Substitutions in a nanobody against the ribonuclease P protein

The target is the protein component of bacterial ribonuclease P, the enzyme that trims the 5′ end of precursor tRNAs. Its site for the binder spans several strands, their neighboring loops and part of a helix near the C terminus.

Target sequence: MVASAPLLKRRFSFRRHERLRRRKDYELAFRHGSRRHTQNFTIILRPNGLKFSRLGVTVGKKVGNAVKRNRVKRCLREFFRLHKHKLPPSHDLVIVAKKDAATLAYNDVREELAAVLVRNNCI

Starting nanobody (VHH) sequence: QVQLVESGGGLVQAGGSLRLSCTASGRTSSIFRYAWFRQAPGKEREFLATVDVKSGSTYYMDSVKGRFTISRDKGKNTVYLQMDSLKPEDTAVYYCTAHASSGGFYDYWGQGTQVTVSS

Co-folded model of the target and the binder:
């Protein structure tokens, strides 16, 4: 059955406190995080000590112009918003786009990230 | 491939202690990090503690810090969770998990072991 409105809203939102903002938190993730590389992204995961996970995105000029960079950022934020309940809780997730990331459609982004972040974890 | 097997769960009175064990087998030399999670009925999976294999560095959620201790026995490919001062709220299935330096994050999970804390 459909989850209640408050629970559903929380599962699919991307709130201000879920954004990784501080330079030091990015530095901690780069320095101490567990790291994976896919064709188009570097994905970094570090425990954060909070009751929720946070997303940081890094999309540099090598990816393209402002329109292309903003599109990649939106795709990454959309992925987090839709899948955060399936990601490891209490972790900072930093995703660094590689030069060809803007060529991907959203479904390609989702599949590439899910292969590393959203595994079929049998219990 | 890596297999993880938990043991040590059971029924314990509030204020009591349990020690959970997690034995890894298979390509264990590739494991970079171990962690413990738990899941109570009807609740989301909760991260508890982790240990980095190479450095030995540990990290704990505030809810268990000071009561739970994660440790390793390098010679036996075994990770432990010592749980002290147990509360009824700690009742859950406890899972050992791990990931290697490649592949997905937390790719390997044990079957889980039930911990029940009675009042």

Residues are numbered sequentially along each chain, not by an antibody scheme. Nothing here is measured: all structures and outcomes are computed predictions. Each mutant is built on and compared with the current lead, the best design so far.

The first mutant is S101->P in the binder's CDR3, where the serine backbone hydrogen-bonds to target R36. This substitution is expected to weaken the complex greatly, and the starting design remains the lead. No reliable bound arrangement emerges, perhaps because proline restricts the backbone in a stretch that must fit around R36.

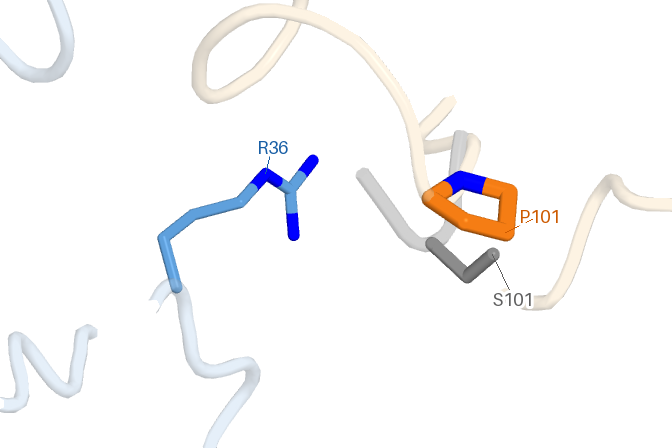
S101->P is shown near target R36, with the old side chain in gray, the new one in orange and the target residue in blue. Dashes in these pictures mark polar contacts in a single prediction; the text counts only contacts that most of the models share.

In CDR2, Y59->F changes a tyrosine that rests against target P47, N48 and G49 and hydrogen-bonds to the backbone of the latter two. If the binder takes on this substitution, its engagement is predicted to be greatly enhanced, so the mutant becomes the lead. Phenylalanine covers the same three residues without those bonds. The ring seems to be what counts, while the hydroxyl may not repay the cost of shedding its water.

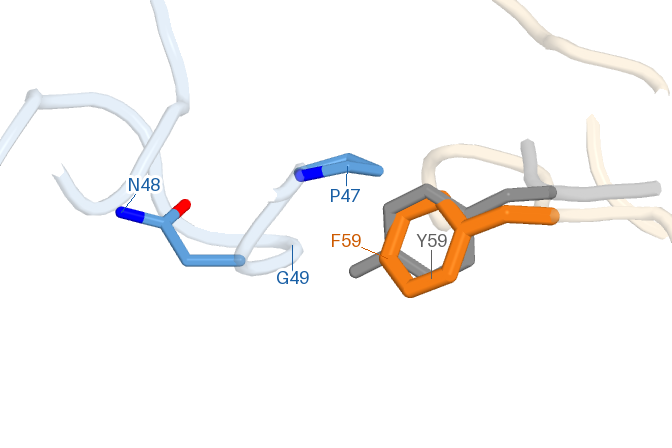
Y59->F is shown beside target P47, N48 and G49.

F59->I/F105->P replaces two binder rings: F59 on target P47 to G49, and CDR3's F105, nestled among target S34, R35, R36, I43, L45, V116 and L117, with a backbone hydrogen bond to V116. This variant is predicted to bind far less tightly than the current lead and is dropped. It cannot be placed with confidence. Lost aromatic packing and proline's rigidity are plausible causes, but the two substitutions cannot be separated here.

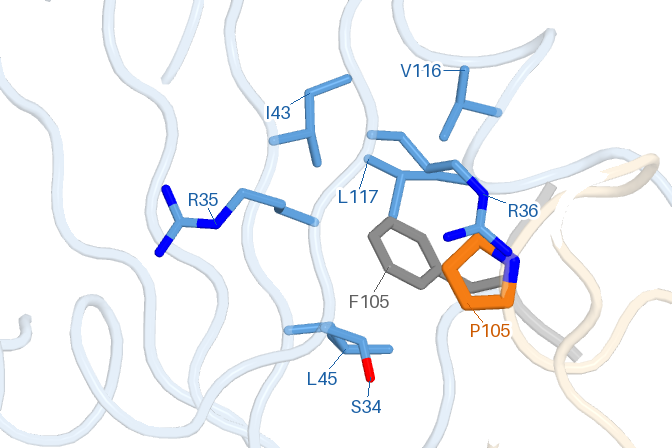
F105->P, overlaid on the earlier design's pose, is shown among target S34, R36, I43, L45, V116 and L117.

R33->Y alters a CDR1 arginine that only grazes target H32 and S34. There is reason to expect that it makes binding neither appreciably stronger nor weaker, so R33 stays. Tyrosine brushes the same pair just as lightly, suggesting that neither side chain contributes much in this design.

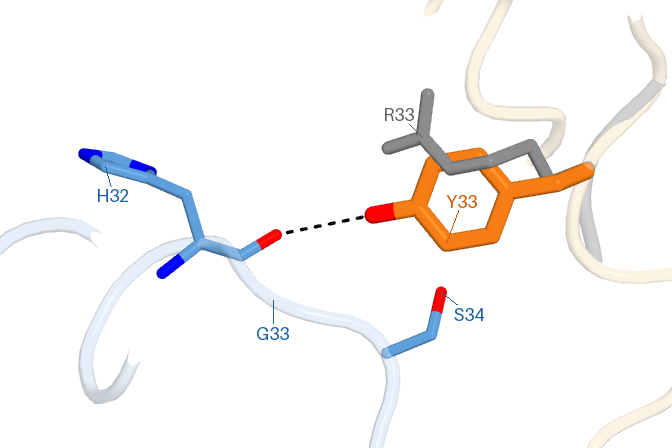
R33->Y is shown next to target H32, G33 and S34.

T50->L/H99->D changes two residues with only marginal contacts in the current lead: CDR2's T50 near target P47, and CDR3's H99 near target S34 and R36. Relative to that lead, the pair makes the predicted interaction stronger, and both are carried forward. L50 now presses against P47, while D99 hydrogen-bonds to S34 and forms a salt bridge with R36. Binder R33 also gains a hydrogen bond to the backbone of target H32. Fuller nonpolar packing and complementary charge may both help, though their shares are unknown.

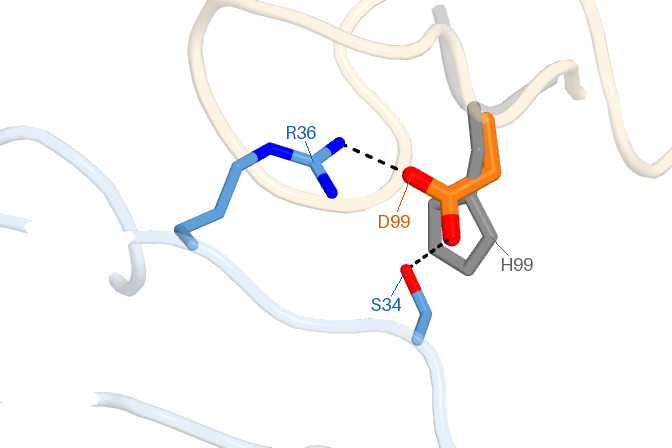
H99->D is shown with target S34 and R36.

R33->E reverses the charge of the binder arginine now bonded to the backbone of target H32. Carrying it, the binder is expected to attach less firmly, and the lead is unchanged. Glutamate merely skims target S34, and binder D99 loses its own hydrogen bond to that serine. Glutamate cannot donate a hydrogen bond to a backbone carbonyl as arginine can, which may explain the decline.

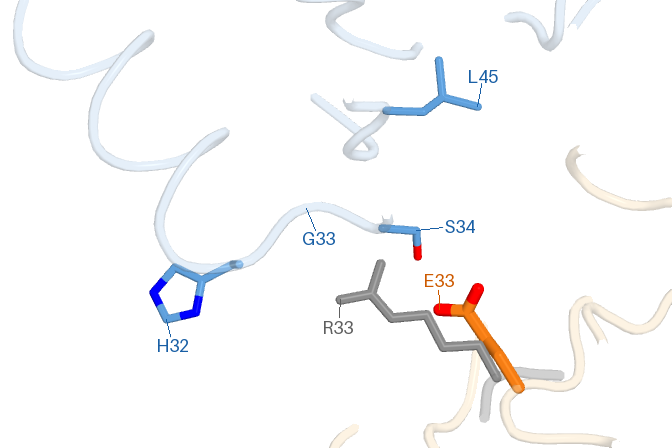
R33->E is shown with target H32, G33, S34 and L45.

F59->Y returns the hydroxyl to the binder ring lying on target P47, N48 and G49. The substitution is expected to weaken the complex, so F59 is kept. Tyrosine hydrogen-bonds to the G49 backbone but packs only against P47. In two backgrounds, then, this loop appears to prefer a plain ring to extra hydrogen bonds.

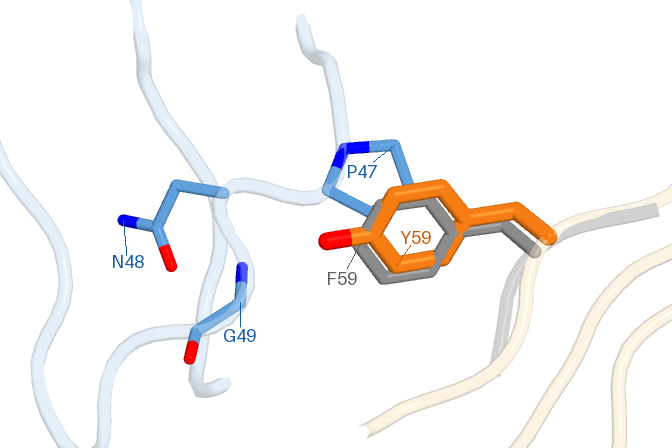
F59->Y is shown against target P47, N48 and G49.

F105->T puts a small polar residue in place of the binder ring seated between the target's strands (S34 to R36, I43, L45) and helix (V116, L117). If the binder takes it on, its engagement is predicted to be severely impaired, and the mutant is set aside. No dependable pose is found. Threonine is probably too small and polar to fill this largely hydrophobic space, which points to F105 as an anchor.

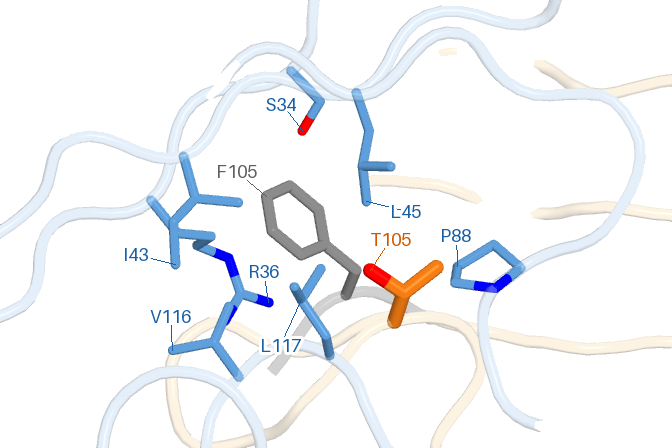
F105->T is shown among target S34, R36, I43, L45, P88, V116 and L117.

F59->I/D99->T exchanges both the binder ring on target P47 to G49 and the aspartate bonded to target S34 and R36. The modelled complex is far less tight than that of the current lead, so neither is kept. I59 reaches only P47, and T99 scarcely meets R36. Binder R33 gains a hydrogen bond to S34, but F105 loses its backbone bond to target V116. Reduced loop coverage and the missing salt bridge could both contribute.

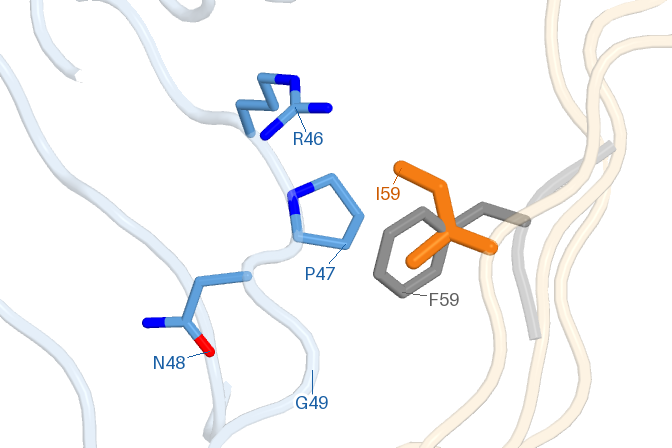
F59->I is shown beside target R46, P47, N48 and G49.

G103->I adds a side chain to a CDR3 glycine whose backbone hydrogen-bonds to target R36. There is reason to expect stronger binding, and this mutant becomes the lead. Isoleucine leans on target R119, and the backbone of binder S102 takes over the bond to R36. Binder R33 also settles against target S34, while F105 gives up its backbone bond to target V116. The added packing, possibly along the nonpolar stem of R119, seems to outweigh that loss.

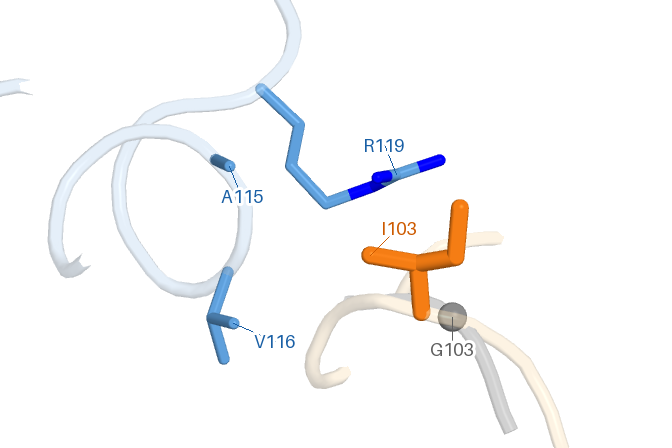
G103->I is shown near target A115, V116 and R119.

D99->N swaps the binder aspartate, bonded to target S34 and R36, for a neutral amide of similar size. Relative to the current lead, it makes the computed interaction much weaker, and D99 stays. Asparagine retains only a glancing contact with R36. Binder R33 trades its earlier contacts for a hydrogen bond to S34, and F59 slips off target N48. Because shape changes so little, the negative charge is probably what matters here.

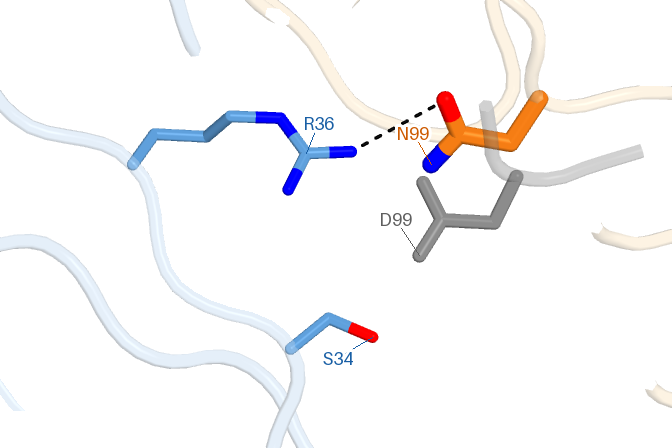
D99->N is shown with target S34 and R36.

R33->E/G104->Q changes the binder arginine that bonds to target H32 and rests on S34, along with a CDR3 glycine whose backbone bonds to target R36. Carrying both, the binder is predicted to attach far less firmly, and the lead stands. Q104 keeps the R36 bond, contacts target V116 and hydrogen-bonds to the backbone of A115 and V118, while E33 hardly reaches S34. The binder shifts, however: its F59 leaves target N48, D99 loses its bond to S34, and A100 its backbone bond to R36. The new contacts apparently cannot offset these losses, though the effect of G104->Q alone is unknown.

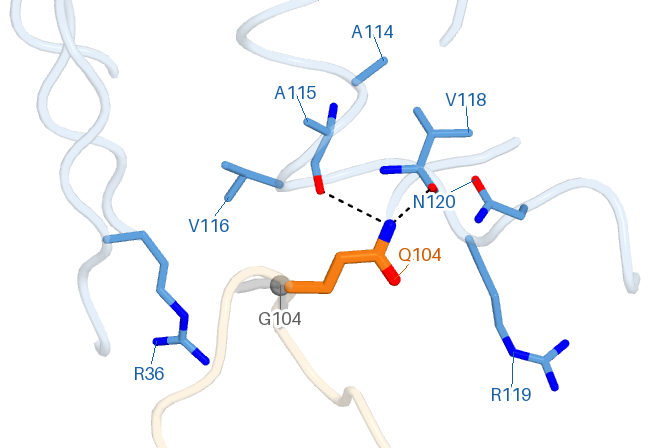
G104->Q is shown with target R36, A115, V116, V118 and R119.

S102->G/I103->G removes two CDR3 side chains, where S102 bonds through its backbone to target R36 and I103 lies against target R119. If the binder takes on the pair, its engagement is expected to be greatly impaired, so both are discarded. The bound position becomes uncertain. Since this mutant differs from the previous lead only by S102->G, lost isoleucine packing is unlikely to be the whole explanation. Three consecutive glycines may leave the loop too flexible.

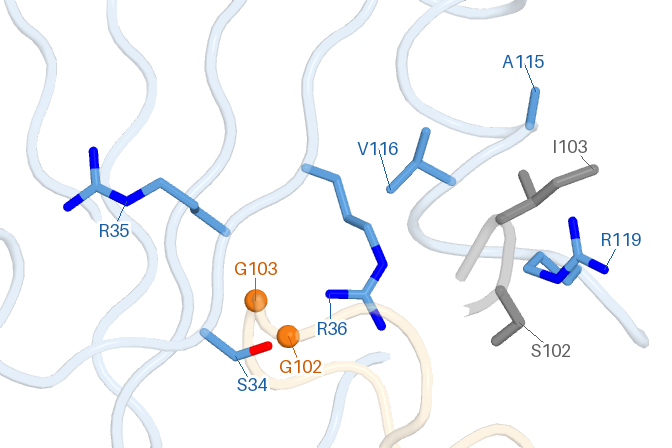
S102->G/I103->G, overlaid on the earlier design's pose, is shown near target S34, R35, R36, A115, V116 and R119.

F59->M substitutes a flexible nonpolar chain for the binder ring spanning target P47, N48 and G49. This variant is modelled as binding less tightly than the current lead and is not retained. Methionine contacts only P47, suggesting that hydrophobicity alone cannot match a broad, flat ring on this loop.

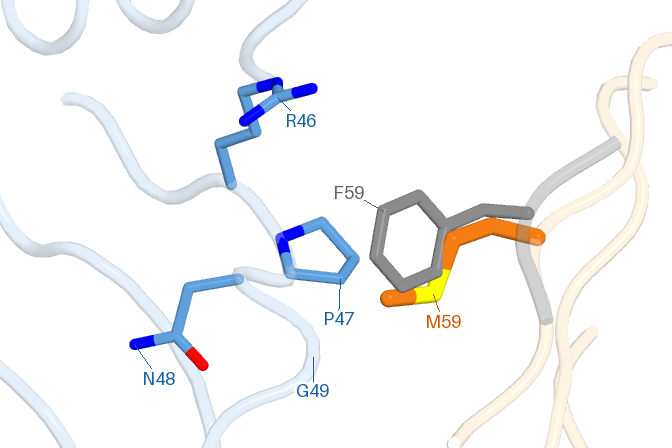
F59->M is shown beside target R46, P47, N48 and G49.

F105->Q/D107->Y replaces the binder ring between the target's strands and helix, together with a CDR3 aspartate that touches target R119 and forms a salt bridge with it. There is reason to expect much weaker binding, and the lead is unchanged. No trustworthy pose results. Glutamine may suit the hydrophobic space poorly, and tyrosine cannot supply the salt bridge, but their separate costs are unresolved.

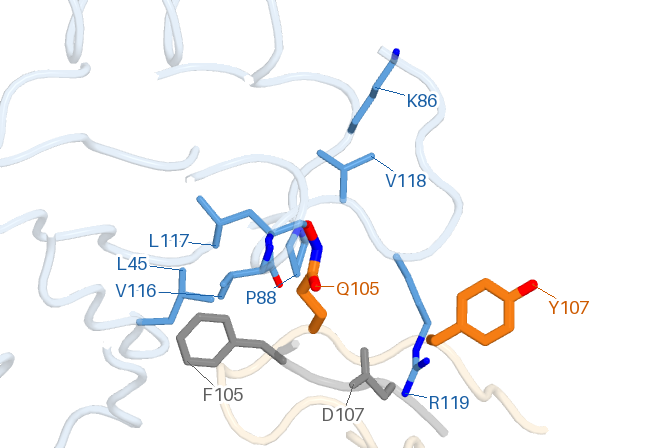
F105->Q/D107->Y is shown with target L45, P88, V116, L117 and R119.

F32->L/F105->T alters a CDR1 phenylalanine that just brushes target R36, along with the binder ring enclosed by target residues including I43, L45 and L117. Carrying these, the binder is expected to attach far less firmly, and neither is adopted. Its placement on the target is unresolved. F105->T did the same alone in an earlier lead, so it probably suffices here, and little can be concluded about F32->L.

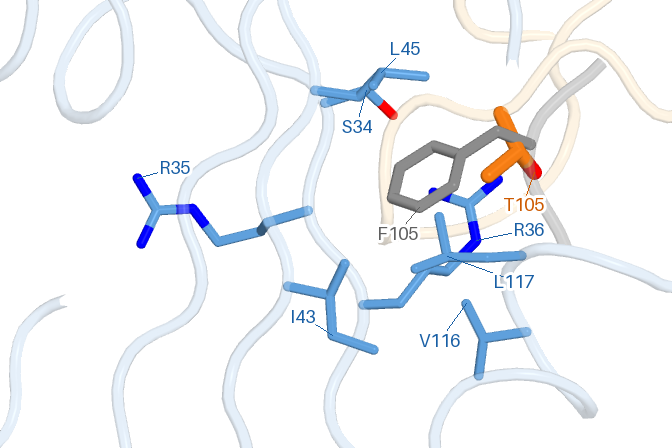
F105->T, overlaid on the earlier design's pose, is shown among target S34, R36, I43, L45, V116 and L117.

The best design overall carries T50->L/Y59->F/H99->D/G103->I. It is predicted to bind far better than the starting nanobody, with a confidently modelled interface.

Final sequence: QVQLVESGGGLVQAGGSLRLSCTASGRTSSIFRYAWFRQAPGKEREFLALVDVKSGSTFYMDSVKGRFTISRDKGKNTVYLQMDSLKPEDTAVYYCTADASSIGFYDYWGQGTQVTVSS

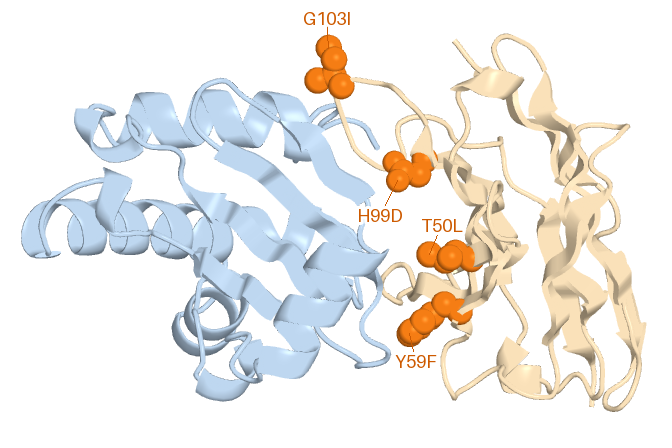
The whole final complex is shown with the target in pale blue, the binder in pale orange and the side chains that differ from the start as orange spheres.

Against this target, the predictions favor two phenylalanines and a well-placed negative charge. Binder F105 fills the space between the target's strands and helix, F59 covers target P47 to G49, and D99 pairs with target R36 and S34. A hydrophobic side chain at binder position 103 adds packing on target R119, and R33 supplies a hydrogen bond to the backbone of target H32.

Other modelled contacts are not tested individually. Binder L50 meets target P47, binder Y106 meets target P88 and H91, and binder D107 pairs with target R119. Framework residues F37, F47 and M61 lie across the target's P47 to G49 and P89 to H91 segments.

The predictions argue against small or polar residues at binder position 105, a hydroxyl or a nonaromatic chain at 59, a neutral residue at 99 and glutamate at 33. They also disfavor proline at 101 and a run of glycines from 102 to 104, in the stretch of CDR3 whose backbone holds target R36.